User: My target is a bacterial 3-hydroxybutyryl-CoA dehydrogenase: MPLVEVVRGEQTSDETFETAHRLVKEFNKTAISVEDAPLFAVNRILVPMINEAVFVLGEGIASAEDIDEGMKLGASHPIGPLALADLIGLDTTLLVIETLYTETNDSKYRPAPLLKKYVRAGRLKRKTGEGFYSYK

My starting antibody Fv is: VH: QVQLVQSGAEVKKPGASVKVSCKASGYTFDNGEINWVRQAPGQGLEWMGDIILQLDITQYDKKFQGRVTMTRDTSISTAYMELSRLRSDDTAVYYCARLVSDDDSNSRGEVWGQGTTVTVSS VL: DIQMTQSPSFLSASVGDRVTITCRASQGSNNDLAWYQQKPEKAPKRLIYAASNLVSGVPSRFSGSGSGTEFTLTISSLQPEDFATYYCQQEGYATDTFGQGTKLEIK

The two are predicted to dock like this:
């Protein structure tokens, strides 16, 4: 089911907000209401989850393949977190988690060291052929 | 319980090469990274570079670019750092280090090898 | 690249004293700064990560603070086993950089 986050800022009128919800419904999509906060709701959860998967990899707990298979089977995720990072882009993922860390100054959002090292090594995304996995 | 055990001390002449080993025990070596750090006598810690274990990909500090090679052999859970064209100011203790899972909390654990002393003298 | 400058380079203090060591970054950072303790002939041991987070098993007399370009390590009541050299490390995008160290001697 396609999802749209409808964001209410301090300057967003009730009329504008309700209009946005109606438009989403007219396009046969599901709207959720979100306050204007860093990464809204979905990315605020997904990006820290990816970051934690990179910590698990960096600590030598499991391979990238086993982490992703574990999440697909164990949590019914349609795509594993490291494959999802490759789809989004490791450079984009790093920028997003760094922004969250800087804005909150909360250490639970500290970027995984291994994510930084992958980006420095030029392993950036599925689209370029290389991220946590190789694509051909 | 995770340990990194390094090769023994070495004495080298200027112009030679040295290859320091770092062997992991108590855990799987296939994933993560190994950092190499050195410390000259009476001096501070100096990061030399790292290797991403699953990809065999390295990054080196500019100071060592062209003289250092970092490798690994996953079949024997061992990482290597080779420094060539040695000079007397390469006399130092060489350490390997990596992140590990801390079994006590959400704190990230870090383990260091015991260090390998390399002495370069004529 | 980011340079890390520690002060003081050398500090002498008595058991029970409050001790503060400062680390300055040459450029602003995302507060991903660690503090290490190194005793003679031993590998370094991480005490603090992300500027202020105490590593499990490290005594609570150690604390870290700071942001941006200035960070501090504080030992609230110095103990005889705290004789060591202390290093900060900034994990930046380019390289992992250590400060030059602070040698702490107990009177």
């Amino acid at each position: 089911m396609p999802l749209v986050e409808v964001v209410r800022g301090e300057q967003t009128s009730d009329e504008t907000f309700e209009t946005a919800h109606r438009l989403v419904k007219e396009f046969n999509k599901t709207a959720i209401s979100v306050e204007d906060a860093p990464l809204f709701a979905v990315n605020r959860i997904l990006v820290p989850m990816i970051n934690e998967a990179v910590f698990v990899l960096g600590e030598g707990i499991a391979s990238a393949e086993d982490i992703d298979e574990g999440m697909k089977l164990g949590a019914s995720h349609p795509i594993g977190p490291l494959a999802l990072a490759d789809l989004i882009g490791l450079d984009t993922t790093l920028l997003v988690i760094e922004t969250l860390y800087t804005e909150t100054n909360d250490s639970k959002y500290r970027p995984a060291p291994l994510l930084k090292k992958y980006v420095r090594a030029g392993r950036l995304k599925r689209k370029t052929g290389e991220g946590f996995y190789s694509y051909k | 319980q995770v340990q990194l055990v390094q090769s023994g001390a070495e004495v080298k002449k200027p112009g030679a090469s040295v290859k320091v080993s770092c062997k992991a025990s108590g855990y799987t070596f296939d994933n993560g990274e190994i950092n190499w750090v050195r410390q000259a006598p009476g001096q501070g810690l100096e990061w030399m570079g790292d290797i991403i274990l699953q990809l065999d990909i390295t990054q080196y500090d500019k100071k060592f670019q062209g003289r250092v090679t970092m490798t690994r052999d996953t079949s024997i859970s061992t990482a290597y750092m080779e420094l060539s064209r040695l000079r007397s100011d390469d006399t130092a203790v060489y350490y390997c280090a990596r992140l590990v899972s801390d079994d006590d909390s959400n704190s990230r654990g870090e383990v260091w090898g015991q260090g390998t002393t390399v002495t370069v003298s004529s | 690249d980011i340079q890390m400058t520690q002060s003081p380079s050398f500090l002498s203090a008595s058991v029970g004293d409050r001790v503060t060591i400062t680390c300055r970054a040459s450029q602003g950072s995302n507060n991903d700064l660690a503090w290490y303790q190194q005793k003679p002939e031993k590998a370094p041991k991480r005490l603090i990560y992300a500027a202020s987070n105490l590593v499990s098993g490290v005594p609570s007399r150690f604390s870290g603070s700071g942001s941006g370009t200035e960070f501090t390590l504080t030992i609230s009541s110095l103990q005889p086993e705290d004789f060591a050299t202390y290093y900060c490390q900034q994990e930046g995008y380019a390289t992992d950089t250590f400060g030059q160290g602070t040698k702490l001697e107990i009177k």

How does it sit?

Advisor: The structures are predicted, so every binding outcome drawn from them is computed, not measured. Numbering runs sequentially along each chain.

The Fv covers a largely helical patch. Heavy Glu33, heavy Asp50 and light Asp96 form salt bridges with target Lys117, while light Asp32 pairs with target Arg110 and Lys116. Heavy Ile52 and Leu55 rest against target Tyr118, and CDR-H3 reaches target Phe55, Gly58 and Ile61.

User: Does heavy L55F with light A94L leave binding intact?

Advisor: Yes, predicted binding is essentially untouched, and the start remains the running best. In CDR-H2, phenylalanine keeps leucine's contacts with target Tyr118 and Arg123 and adds target Phe132 and Tyr133. Light Leu94, however, loses alanine's backbone hydrogen bond to target Arg120. The effects may cancel, or both may be small.

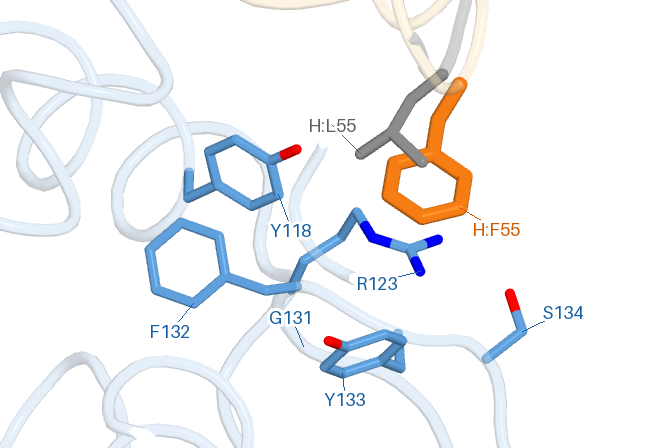
Heavy L55F near target Tyr118, Arg123 and Phe132, with the old side chain gray, the new one orange and target residues blue. Here and below, any dashes link polar atoms that lie close in one sampled model; only those that persist from model to model count as bonds in the text.

User: Suppose someone swaps in heavy I52L and light N31D. Is that an upgrade?

Advisor: No, a large predicted downgrade. Heavy Ile52 lies against target Leu114, Lys117 and Tyr118, and light Asn31 hydrogen-bonds to target Tyr101 and Asn105. The variant cannot be placed reliably, so there are no new contacts to explain the loss.

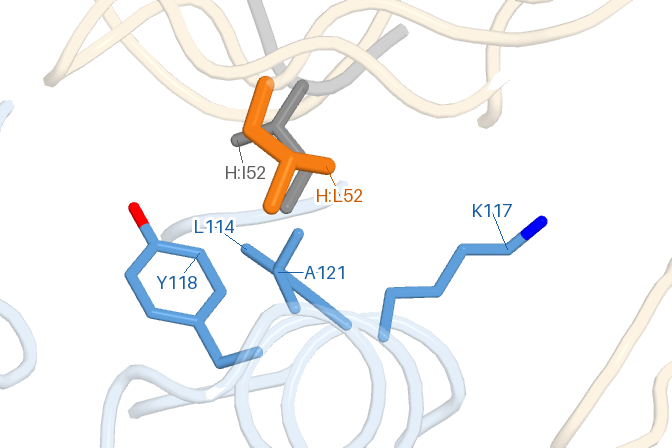
Heavy I52L beside target Leu114, Lys117 and Tyr118.

User: How's binding affected by heavy Q54K, heavy T58P and light G92Y?

Advisor: Positively, in the prediction, and all three carry forward. Heavy position 54 trades a hydrogen bond to target Tyr118 for a salt bridge with target Glu65. Heavy position 58 stays off the target, and light Tyr92 only grazes it. Elsewhere, heavy Leu99 gains contact with target Glu59, while some packing and a hydrogen bond disappear. The new charge pair may help, but its share cannot be separated.

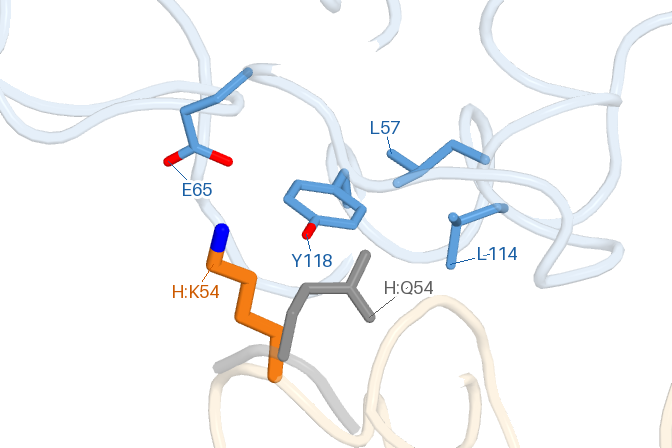
Heavy Q54K with target Glu65 and Tyr118.

User: Does the design with heavy R98K and N106D bind less well than the running best?

Advisor: Yes, it is expected to bind less well. In CDR-H3, lysine keeps arginine's hydrogen bond to the backbone of target Gly58, and position 106 makes no lasting contact either way. Heavy Asn31 slips off target Ser63, but the contacts hardly explain the decline.

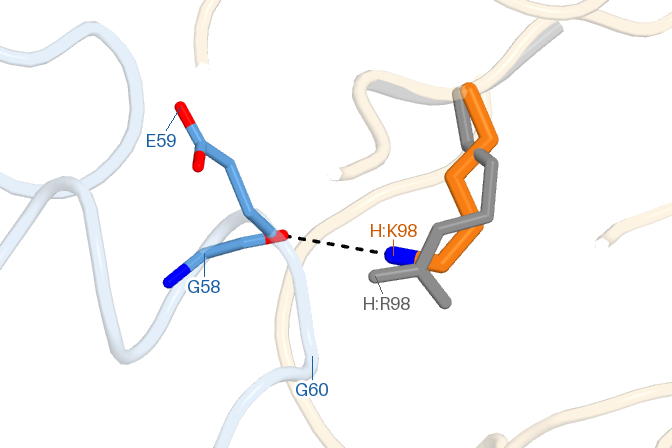
Heavy R98K beside target Gly58, Glu59 and Gly60.

User: Do heavy V100Y and S101Y leave binding intact?

Advisor: No, they impair predicted binding. Heavy Tyr100 brushes target Glu59, as valine does. Heavy Tyr101 keeps serine's contact with target Ile61 and adds a backbone hydrogen bond to target Glu59. Two bulky rings may strain the loop, though the contacts show no obvious penalty.

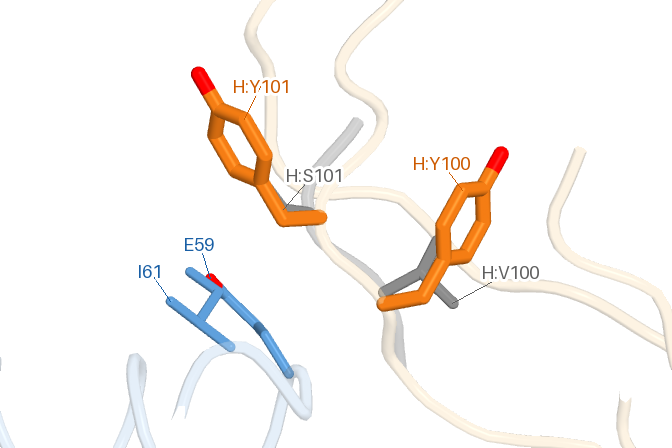
Heavy V100Y and S101Y near target Glu59 and Ile61.

User: Would swapping in heavy E33L and S105G be an upgrade?

Advisor: Yes, a predicted upgrade, giving a new running best. In CDR-H1, Leu33 gives up the salt bridge to target Lys117 but still lies against it, and also reaches target Pro113 and Leu114. A nonpolar side chain plausibly suits that hydrocarbon surface, especially as other acids still pair with the lysine. Heavy position 105 stays clear of the target, though glycine could affect its loop. The gain comes despite heavy Lys54 losing its salt bridge.

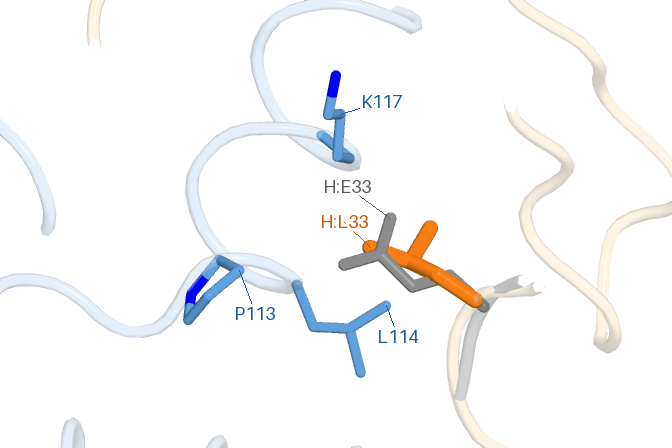
Heavy E33L with target Pro113, Leu114 and Lys117.

User: How's binding affected by heavy R108E and light A94D?

Advisor: Negatively, as modelled. Heavy Arg108 bridges to target Glu52 and Glu59 and leans on target Phe55; glutamate exchanges all that for a salt bridge with target Arg110. Light Asp94 adds a salt bridge to target Arg120 and a backbone hydrogen bond to target Lys117. These gains apparently cannot replace what arginine provides.

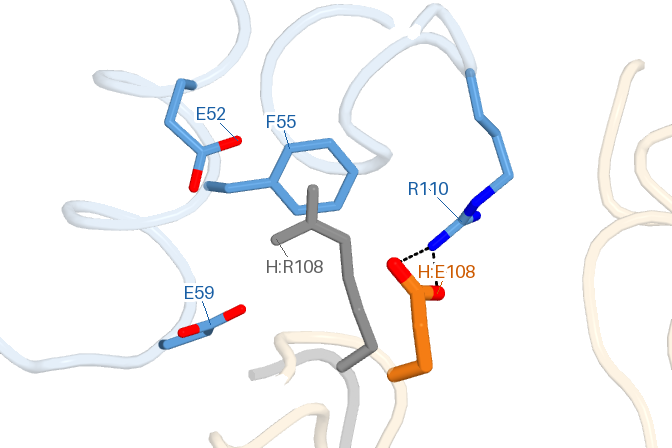
Heavy R108E among target Glu52, Phe55, Glu59 and Arg110.

User: Does the design with heavy L33E and light Y92G bind less well than the running best?

Advisor: Yes, predicted binding falls with these reversions. Heavy Glu33 regains its salt bridge to target Lys117 but loses target Pro113, and heavy Leu99 leaves target Phe55. Light position 92 only skims target Lys116 either way. This supports a preference for leucine at heavy 33 without isolating it.

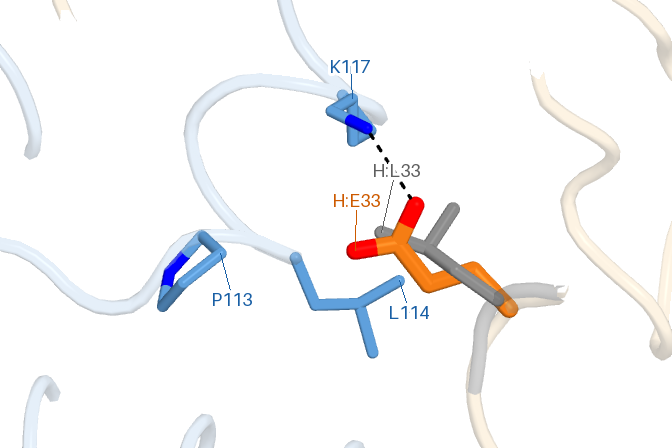
Heavy L33E with target Pro113, Leu114 and Lys117.

User: Does heavy S107D with light N31D leave binding intact?

Advisor: No, it severely impairs predicted binding. Heavy position 107 stays at the edge of target Glu59. In CDR-L1, Asp31 hydrogen-bonds to target Tyr101 and Asn105, which asparagine only brushes in the running best. These contacts don't explain the drop. Charge repulsion near target Glu59 or the cost of partly burying an aspartate might.

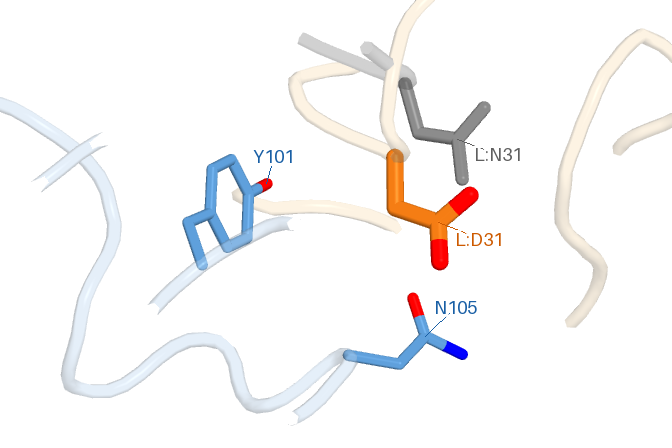
Light N31D beside target Tyr101 and Asn105.

User: Suppose light A94Q and D96W go in. Is that an upgrade?

Advisor: Yes, a computed upgrade, and both are kept. In CDR-L3, Ala94 rests only on target Arg120, whereas glutamine also lies along target Lys116 and Lys117, with a backbone hydrogen bond to the latter. Light Trp96 loses aspartate's salt bridge to target Lys117 and makes no stable contact. Heavy Gln59 now hydrogen-bonds to that lysine, and light Glu91 switches from a hydrogen bond to a salt bridge with target Lys116. Broader packing may outweigh the lost charge pair.

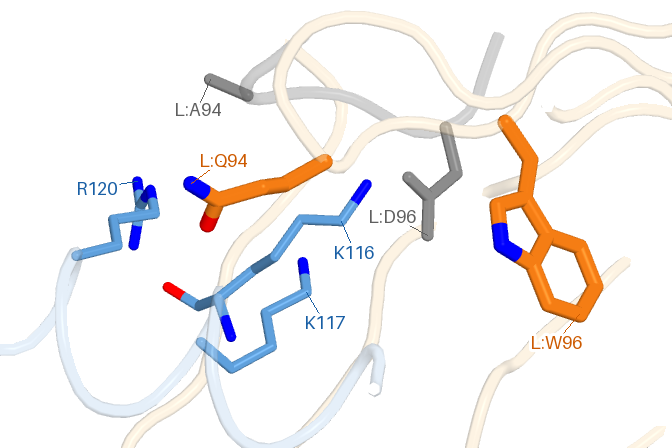
Light A94Q and D96W near target Lys116, Lys117 and Arg120.

User: How's binding affected by heavy G32N and S107R?

Advisor: Negatively, by prediction. Heavy Asn32 hydrogen-bonds to the backbone of target Gly58, which glycine only grazes. Heavy Arg107 loses serine's faint contacts with target Glu52 and Glu59, and heavy Leu99 comes off target Phe55. The lost packing may cost more than the bond returns.

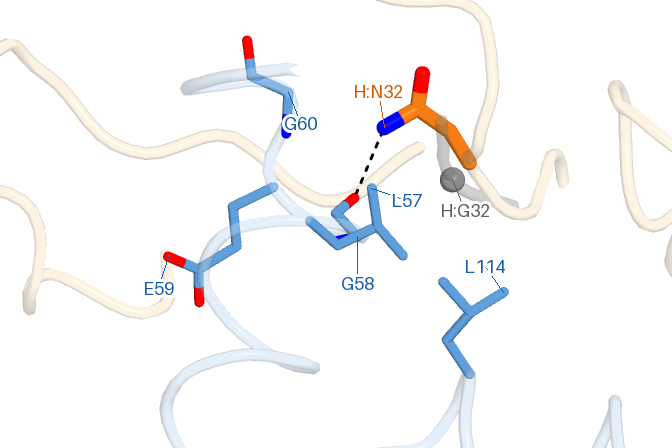
Heavy G32N near target Leu57, Gly58 and Leu114.

User: Does the design with heavy I57P and L99R bind less well than the running best?

Advisor: Yes, far less well in the prediction. Heavy Ile57 touches target Ala121, and heavy Leu99 sits against target Phe55 and Glu59. The variant's placement is too uncertain to give new contacts. Proline might distort CDR-H2, or arginine might bring charge where nonpolar packing is preferred.

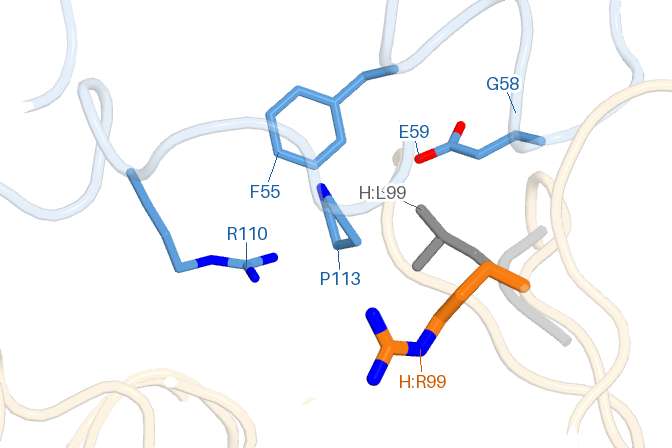
Heavy L99R near target Phe55, Glu59 and Arg110.

User: Do heavy L55F and S101G leave binding intact?

Advisor: Yes, modelled binding is essentially untouched, so the running best stands. Heavy Phe55 meets target Tyr118 and Arg123 just as leucine does. Heavy Gly101 still hydrogen-bonds to target Glu59, backbone to backbone, but loses target Ile61, while heavy Leu99 leaves target Phe55. Neither lost contact seems essential here.

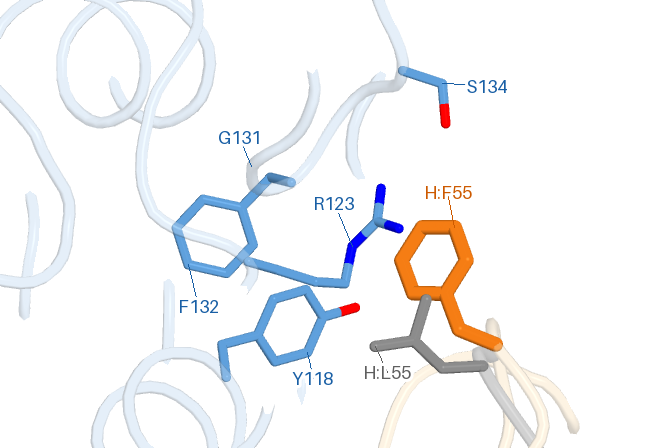
Heavy L55F beside target Tyr118 and Arg123.

User: Would heavy L33F, I52L and R98L be an upgrade?

Advisor: No, a steep predicted downgrade. Heavy Leu33 and Ile52 flank target Lys117, and heavy Arg98 bonds to the backbone of target Gly58. No dependable pose emerges for the variant. Phenylalanine may crowd the site, leucine's branching may fit poorly at 52, and its side chain cannot hydrogen-bond at 98.

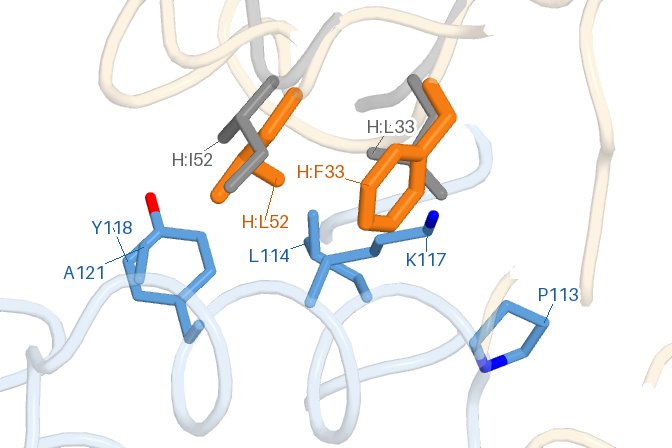
Heavy L33F and I52L, laid onto the earlier design's pose, near target Pro113, Leu114, Lys117 and Tyr118.

User: Which design is best overall?

Advisor: The one carrying heavy E33L, Q54K and T58P with light G92Y, A94Q and D96W. It is predicted to bind far better than the start, with a confidently modelled interface.

Its sequence is: VH: QVQLVQSGAEVKKPGASVKVSCKASGYTFDNGLINWVRQAPGQGLEWMGDIILKLDIPQYDKKFQGRVTMTRDTSISTAYMELSRLRSDDTAVYYCARLVSDDDGNSRGEVWGQGTTVTVSS VL: DIQMTQSPSFLSASVGDRVTITCRASQGSNNDLAWYQQKPEKAPKRLIYAASNLVSGVPSRFSGSGSGTEFTLTISSLQPEDFATYYCQQEYYQTWTFGQGTKLEIK

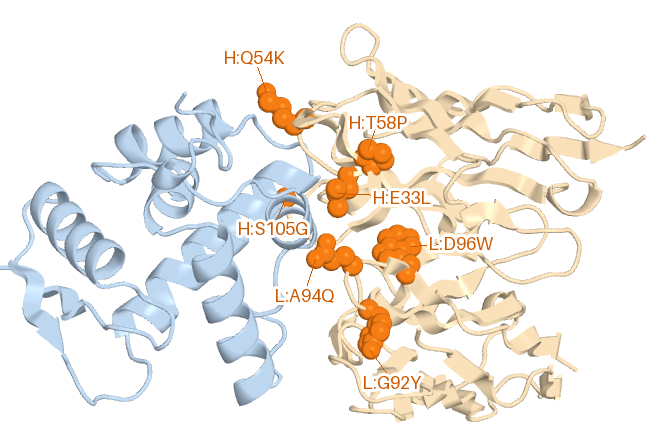
The final complex, with the target pale blue, the binder pale orange and side chains that differ from the start as orange spheres.

User: What does this target want from a binder?

Advisor: The predictions favor keeping heavy Asp50 paired with target Lys117 and surrounding that lysine with packing from heavy Leu33, heavy Ile52 and light Gln94. Acids at light 32 and 91 meet target Lys116, arginine at heavy 108 serves target Glu52 and Glu59, and heavy Arg98 and Leu99 hold the neighboring surface. Heavy 55 appears to accept leucine or phenylalanine.

They disfavor designs with an acid at heavy 108 or paired tyrosines at heavy 100 and 101, and especially those containing heavy I52L, light N31D, or heavy I57P with L99R. Because the substitutions come in groups, each single-position preference remains an inference.